Engineer: What is the target?

Analyst: A sequence from Alkalibacterium annotated as ribonucleoside-diphosphate reductase alpha chain/ribonucleoside-triphosphate reductase, possibly just one domain.

Engineer: And the site?

Analyst: A largely nonpolar patch of helices bordered by loops. Every structure and outcome here reflects a computed view of the interface, not a lab measurement.

Engineer: The target sequence is MTGVGFKATKKTLRNLTDIRTNTTLLHSEYKPVPVEKRLENTKVVKMENGYAKIYVGDSKEGWVESLAEYLNLLTKVENEDIHTIKISYNSVRPEGERLKTFGGTASGPAPLQEMFAGIDNVLKNKVDPYLDPIETDDKGYGSVRPVHILDIGNLIGANVVVGGKRIF

The starting binder, a three-helix miniprotein, is MTEEKRRVLRELRRFVRRQRRELRRLDREGGDDDEEADEEEAALILNILIARIFIGTLDTDPEAARKAREFLESFEQ

Folding the sequences together gives this model.
């Protein structure tokens, strides 16, 4: 019994939990760390002055964790003081590195960067501004609808699964 | 936390474990040009994200338990 894809998500989830749409997303300059210092799992550090930094882990689970932690910063009440989220890709293996399985080469961090930028655009009504715009309340929370969830799913497929080919 | 919320939490955690297991299976068996497998993988990732949002908001969103149950029920049919 596997997930039923985007159709089941669309049919059963009229509205997801409200998500803040008023945060700034920043991408750190890519400065890869030495192999022995690469994180396998994603790490999040909340900093003073409303900043949080996500250090993306160099694994598929780490990439999924980075998406989950990004959304936790936008949905959990304990994170309401976070106004800027910065994502570091320094643990992600660089483009061209040999993959152990199947003999291909790594995509590097670019597909993840594009995915996060795309999700940010969805939340800020930059994808289809005239179609089902997210209405943000005076506290910065917007109701994400099935069309937005579908857009996010397509970004995952295009950038993490297909666009990155064989990232790990 | 109420007994209802505790039950939903257990179900969400079990659901996430099933999605993760299937994701690992696809990673081992998937090919580079298998569009159907790629779509399934993206869906599994999205399902995990949605479930984790519900897990994180059960105590603060009064509708989260209801929404989570509806979400989970769609996979039982």
């Amino acid at each position: 019994m596997t997930g039923v894809g985007f159709k089941a998500t669309k049919k059963t989830l009229r509205n997801l939990t409200d998500i803040r749409t008023n945060t700034t997303l920043l991408h750190s300059e890519y400065k890869p760390v030495p192999v022995e210092k690469r994180l396998e799992n994603t790490k999040v550090v909340k900093m003073e002055n409303g900043y949080a930094k996500i250090y993306v882990g160099d694994s598929k689970e780490g990439w999924v964790e980075s998406l989950a932690e990004y959304l936790n910063l936008l949905t959990k009440v304990e994170n309401e003081d976070i106004h800027t989220i910065k994502i570091s890709y320094n643990s992600v293996r660089p483009e061209g590195e040999r993959l152990k399985t199947f003999g291909g080469t790594a995509s590097g961090p670019a597909p993840l960067q594009e995915m996060f930028a795309g999700i940010d655009n969805v939340l800020k009504n930059k994808v289809d501004p005239y179609l089902d715009p997210i209405e943000t309340d005076d506290k910065g929370y917007g109701s994400v609808r099935p069309v937005h969830i579908l857009d996010i799913g397509n970004l995952i497929g295009a950038n993490v699964v297909v666009g990155g080919k064989r990232i790990f | 936390m109420t007994e209802e919320k505790r039950r939903v939490l257990r179900e969400l955690r079990r659901f996430v474990r099933r999605q993760r297991r299937e994701l690992r299976r696809l990673d081992r068996e998937g090919g580079d040009d298998d569009e159907e497998a790629d779509e399934e993988e993206a869906a599994l990732i999205l399902n995990i994200l949605i479930a984790r949002i519900f897990i994180g908001t059960l105590d603060t969103d009064p509708e989260a338990a209801r929404k989570a149950r509806e979400f989970l029920e769609s996979f039982e049919q």

Each mutant builds on the incumbent, the best binder so far. What happens to affinity with I to V at position 53?

Analyst: Predicted affinity rises sharply, making this the incumbent. On the binder's second helix, I53 packs against target L16 and L71. Valine keeps both and adds T75, so losing one carbon may let the helix seat more snugly.

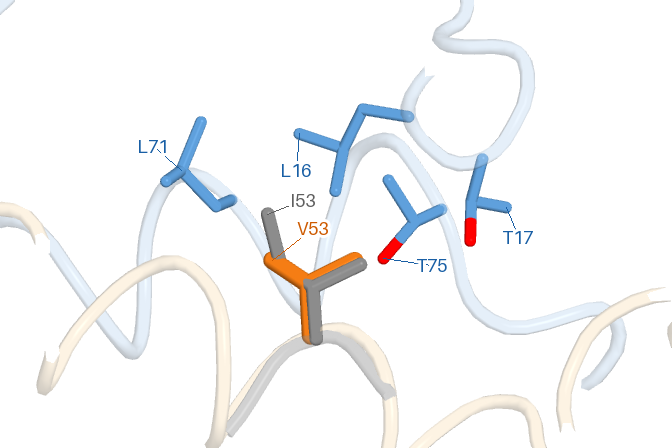
I to V at position 53 near target L16, L71 and T75, with the old side chain gray, the new orange and target residues blue. Only one of the repeated predictions is pictured each time, with dashes for its possible hydrogen bonds; the text counts only contacts that most of the models share.

Engineer: Any binding benefit from L to E at position 46?

Analyst: None. It's a major predicted liability. This second-helix leucine rests on target I149 and I156, and with glutamate the binder has no reliable placement. Burying a charge among nonpolar side chains is probably too costly.

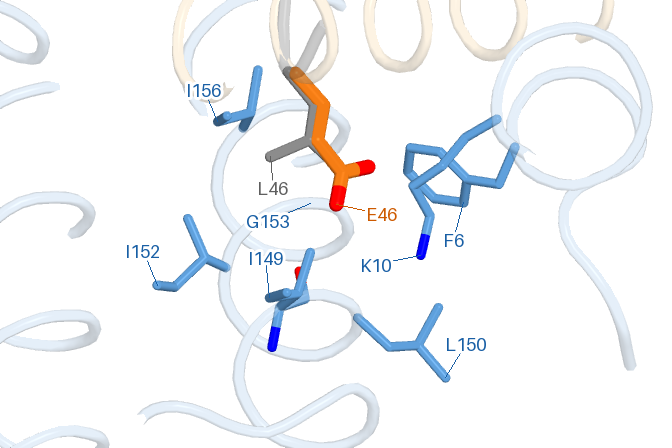
L to E at position 46, overlaid on the incumbent's pose, near target F6, I149 and I156.

Engineer: Would adopting D to Y at position 27 and T to W at position 60 improve our binder?

Analyst: No, a large predicted setback, with no dependable pose. First-helix D27 forms a salt bridge with target K60, which tyrosine cannot replace. Binder T60, in a loop, touches target V77, where tryptophan may be too bulky. Either could be responsible.

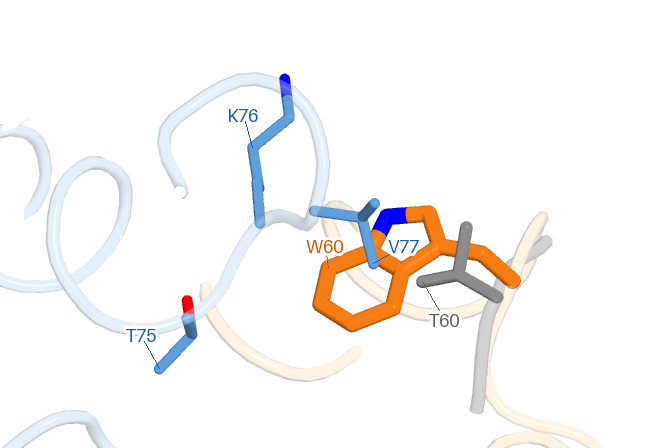
T to W at position 60, overlaid on the incumbent's pose, near target T75, K76 and V77.

Engineer: Does I to L at position 48 tend to improve or spoil binding?

Analyst: It tends to spoil it in the predictions. Neither side chain holds a steady target contact from this second-helix position, so the contacts don't explain the loss.

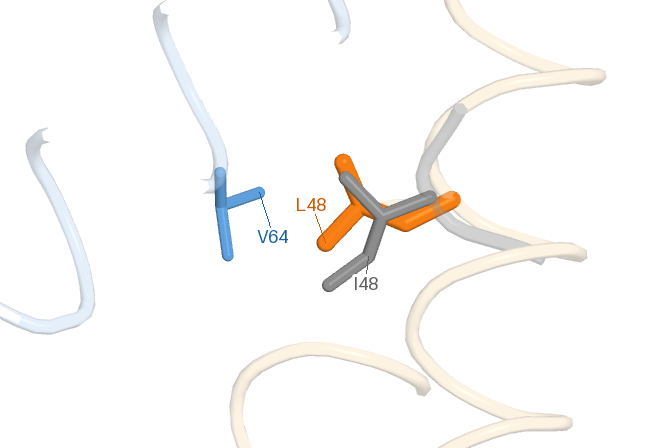
I to L at position 48 near target V64.

Engineer: Tighter or looser after E to S at position 39, R to Y at position 52 and F to K at position 75?

Analyst: Much looser, as modelled, and the pose becomes uncertain. On the binder's second helix, E39 only grazes the target's N-terminus, while R52 packs on target A68 and pairs with E69. Third-helix F75 has no stable contact. Losing the salt bridge is a plausible cause, though not isolated.

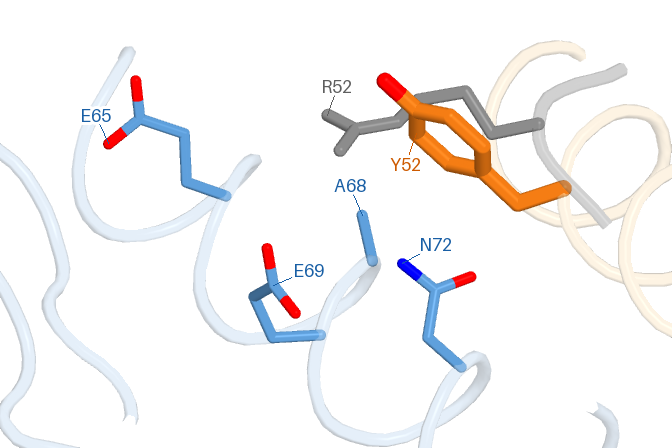
R to Y at position 52 near target A68, E69 and N72.

Engineer: Is binding better after D to K at position 27, I to M at position 45 and K to L at position 67, or not?

Analyst: Not. It's predicted to be far worse, with no convincing placement. Lysine at 27 would face target K60 with a like charge. Second-helix I45 fits against target V64 and I156, which flexible methionine may do less well. Leucine cannot reproduce third-helix K67's hydrogen bond to the target's L16 backbone. Any of these may contribute.

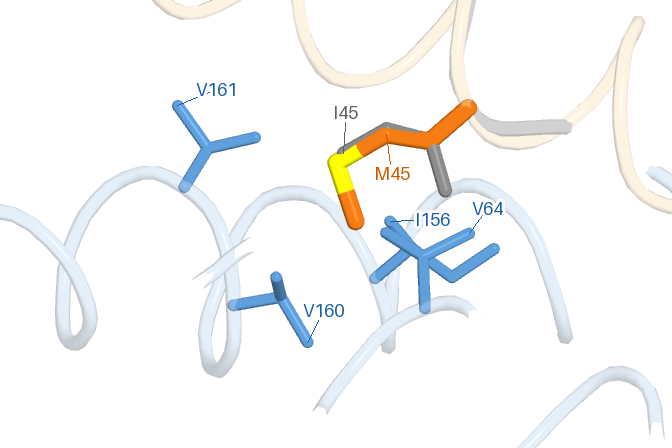
I to M at position 45, overlaid on the incumbent's pose, near target V64, I156 and V160.

Engineer: What happens to affinity with I to K at position 45, T to V at position 57 and Q to M at position 77?

Analyst: Computed affinity falls steeply, and no trustworthy pose emerges. Lysine would bring charge to target V64 and I156. Second-helix T57 packs on target T17 and T75, and valine lacks the hydroxyl that bonds to T17. The binder's terminal Q77 has no lasting contact, so the first two are likelier culprits.

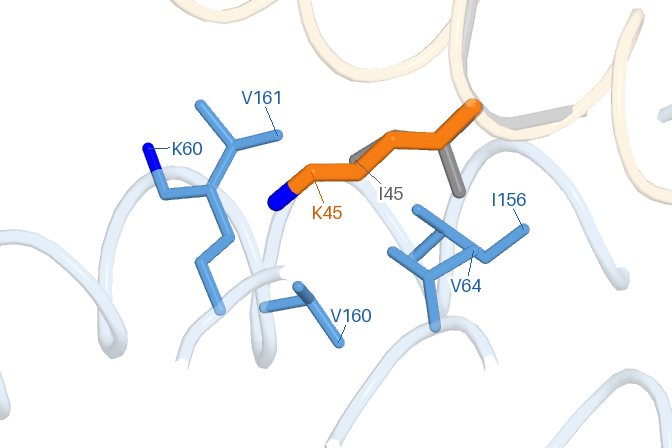
I to K at position 45, overlaid on the incumbent's pose, near target K60, V64 and I156.

Engineer: Any benefit from A to E at position 43 and D to R at position 61?

Analyst: Yes, a predicted benefit, and both carry forward. Second-helix position 43 trades packing on target G5 for a glancing touch of R14. In the binder's loop, D61 only brushes target T17, whereas arginine forms a salt bridge with D18 and packs on Y141. Elsewhere, binder D38 gains a salt bridge with target R166. Arginine's reach and charge seem helpful, but its share is unknown.

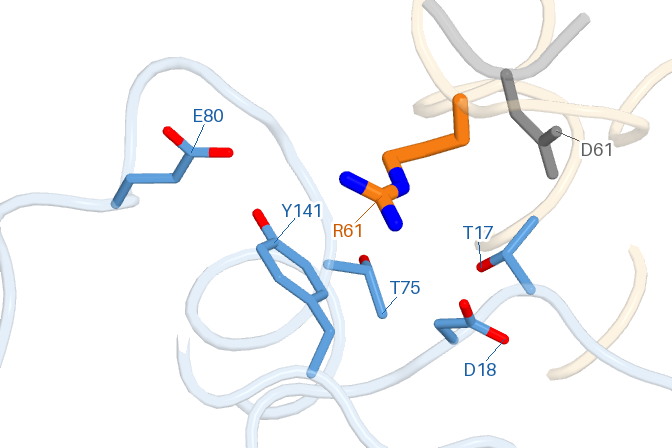
D to R at position 61 near target T17, D18 and Y141.

Engineer: Would adopting D to N at position 38, E to V at position 41 and F to L at position 54 improve our binder?

Analyst: Yes, a predicted improvement, and the new incumbent. All three sit on the second helix. N38 swaps the salt bridge with target R166 for a hydrogen bond and packs on V161 as well as V160. V41 gives up salt bridges with target K60 and R166 but packs on V160, R166 and F168. L54 loses most of phenylalanine's contact with target N15 through T17. Binder L26, G31 and D32 also pick up target K165 or R166. A closer fit to that loop may outweigh the losses.

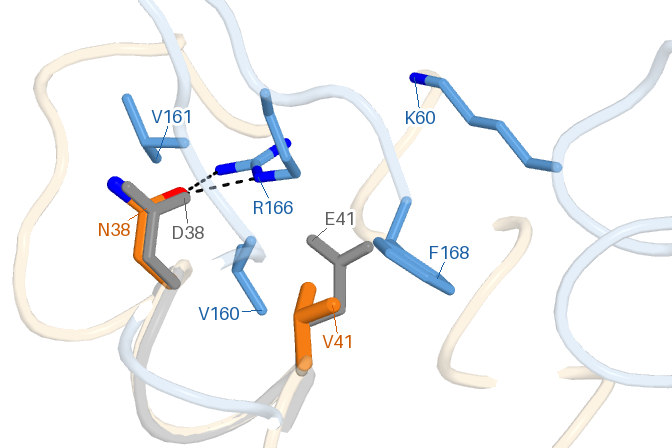
D to N at position 38 and E to V at position 41 near target V160, R166 and F168.

Engineer: Do V to A at position 41 and E to F at position 70 tend to improve or spoil binding?

Analyst: They are expected to spoil it. Alanine loses target R166 and F168 and scarcely reaches V160. Third-helix position 70 only skims target N15 with either side chain. Lost packing at 41 is the likelier cause, though several contacts elsewhere also disappear.

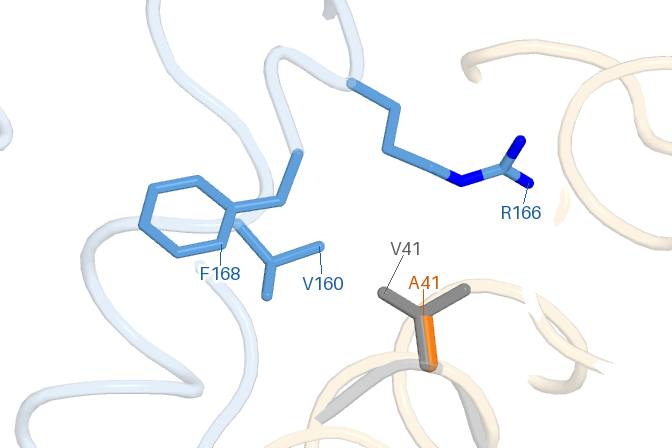
V to A at position 41 near target V160, R166 and F168.

Engineer: Tighter or looser after D to E at position 32?

Analyst: Neither, really, as modelled, so the incumbent stays. In the binder's first loop, D32 pairs with target K165 and hydrogen-bonds to the R166 backbone. The longer glutamate simply packs on both, suggesting those bonds are dispensable.

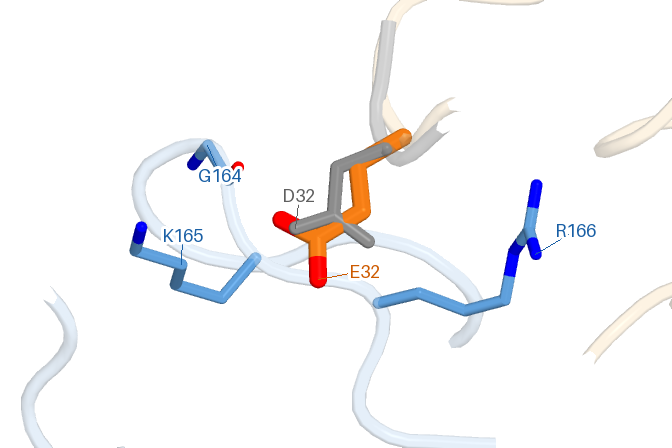
D to E at position 32 near target K165 and R166.

Engineer: Is binding better after F to L at position 71, or not?

Analyst: Not better; about unchanged in the predictions, so F71 stays. This third-helix ring lies against target R14, while leucine only grazes L13 and R14. Binder E70 gains packing on target L13, perhaps compensating.

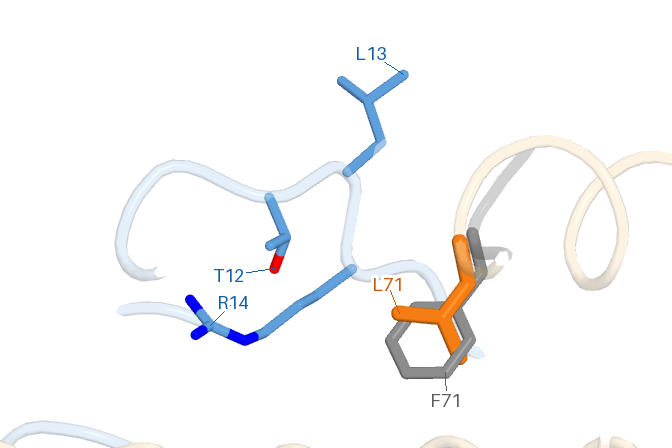
F to L at position 71 near target T12, L13 and R14.

Engineer: What happens to affinity with D to Y at position 27, D to Y at position 34 and T to L at position 57?

Analyst: Predicted affinity drops heavily, leaving no credible pose. Position 27 again forfeits its salt bridge with target K60. Binder loop residue D34 hardly meets target R166, and leucine at 57 adds bulk beside target T17 and T75. Every mutant replacing D27 fares badly, but always alongside other replacements.

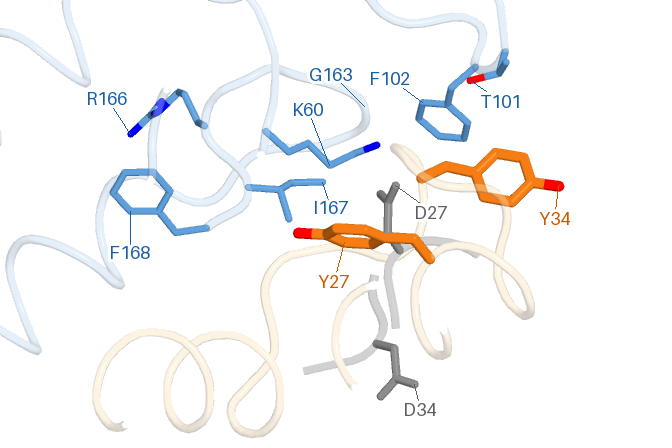
D to Y at positions 27 and 34 near target K60, R166 and F168.

Engineer: Any benefit from L to Y at position 46, L to F at position 49 and A to I at position 64?

Analyst: None. Together they're a serious predicted liability. Position 46 shifts from target R14 and I156 to I149 and G153. Second-helix position 49 keeps target L71 but exchanges L67 and A68 for I152 and I156. Third-helix position 64 loses its faint touch of target T17. The rings may displace the second helix, since binder I45, N47 and R52 also lose contacts.

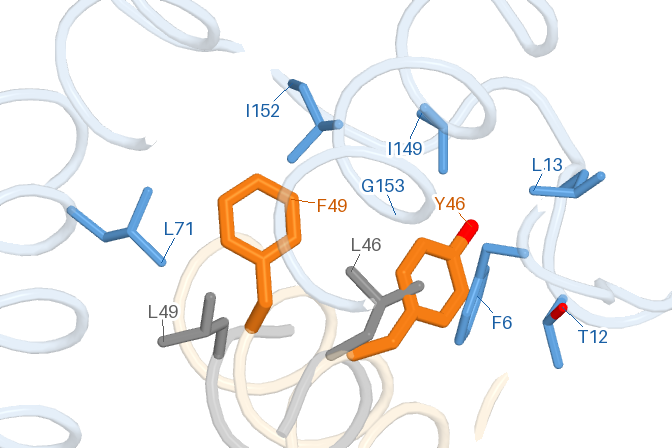
L to Y at position 46 and L to F at position 49 near target L71, I149 and I152.

Engineer: Would adopting L to V at position 49 improve our binder?

Analyst: No, it's predicted to be a lateral change. Valine still reaches target L67, A68 and L71, and binder T57 gains a hydrogen bond to target T17. A smaller aliphatic side chain apparently suffices, but L49 stays.

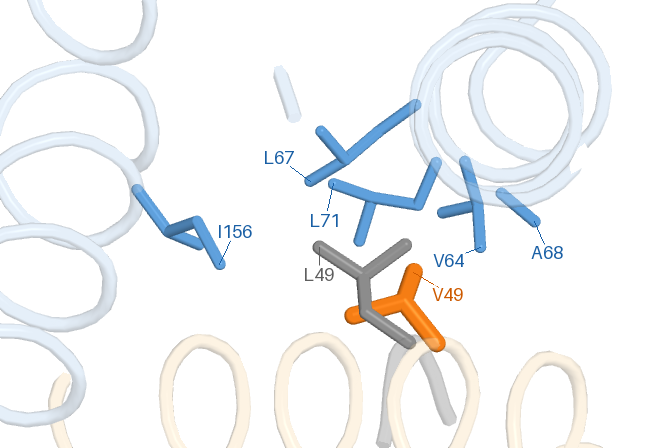
L to V at position 49 near target L67, A68 and L71.

Engineer: Which design is best overall?

Analyst: The incumbent carrying N38, V41, E43, V53, L54 and R61. It is predicted to bind far better than the start, with a confidently modelled interface.

Its sequence is MTEEKRRVLRELRRFVRRQRRELRRLDREGGDDDEEANEEVAELILNILIARVLIGTLDTRPEAARKAREFLESFEQ

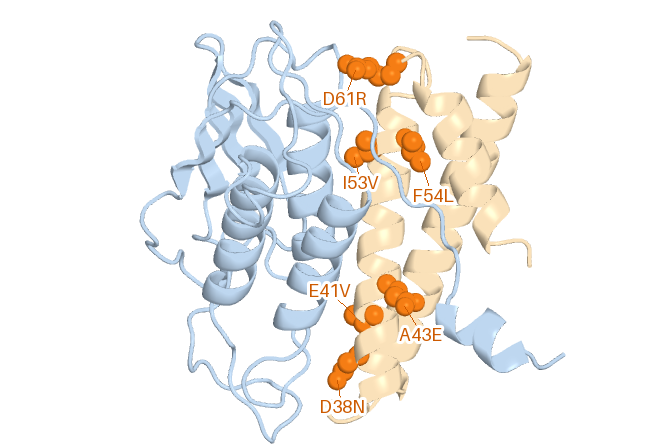
The final complex, with the target pale blue, the binder pale orange and side chains that differ from the start as orange spheres.

Engineer: What does this target want from a binder?

Analyst: The predictions favor an aliphatic face on the second helix: I45 and L46 against target I156, leucine or valine at 49 against L67, A68 and L71, and valine at 53 against L16, L71 and T75. Around it, they favor V41 on target V160 and F168, N38 bonding to R166, and a compact T57 beside T17. At the rim, they favor complementary charges: binder D27 with target K60, R52 with E69, and R61 with D18. Apart from positions 46, 49 and 53, these preferences rest on combined replacements.

They disfavor charge at 46 and leucine at 48. Less certainly, they argue against lysine or methionine at 45, aromatic rings at 46 and 49, alanine at 41, and giving up D27 or R52.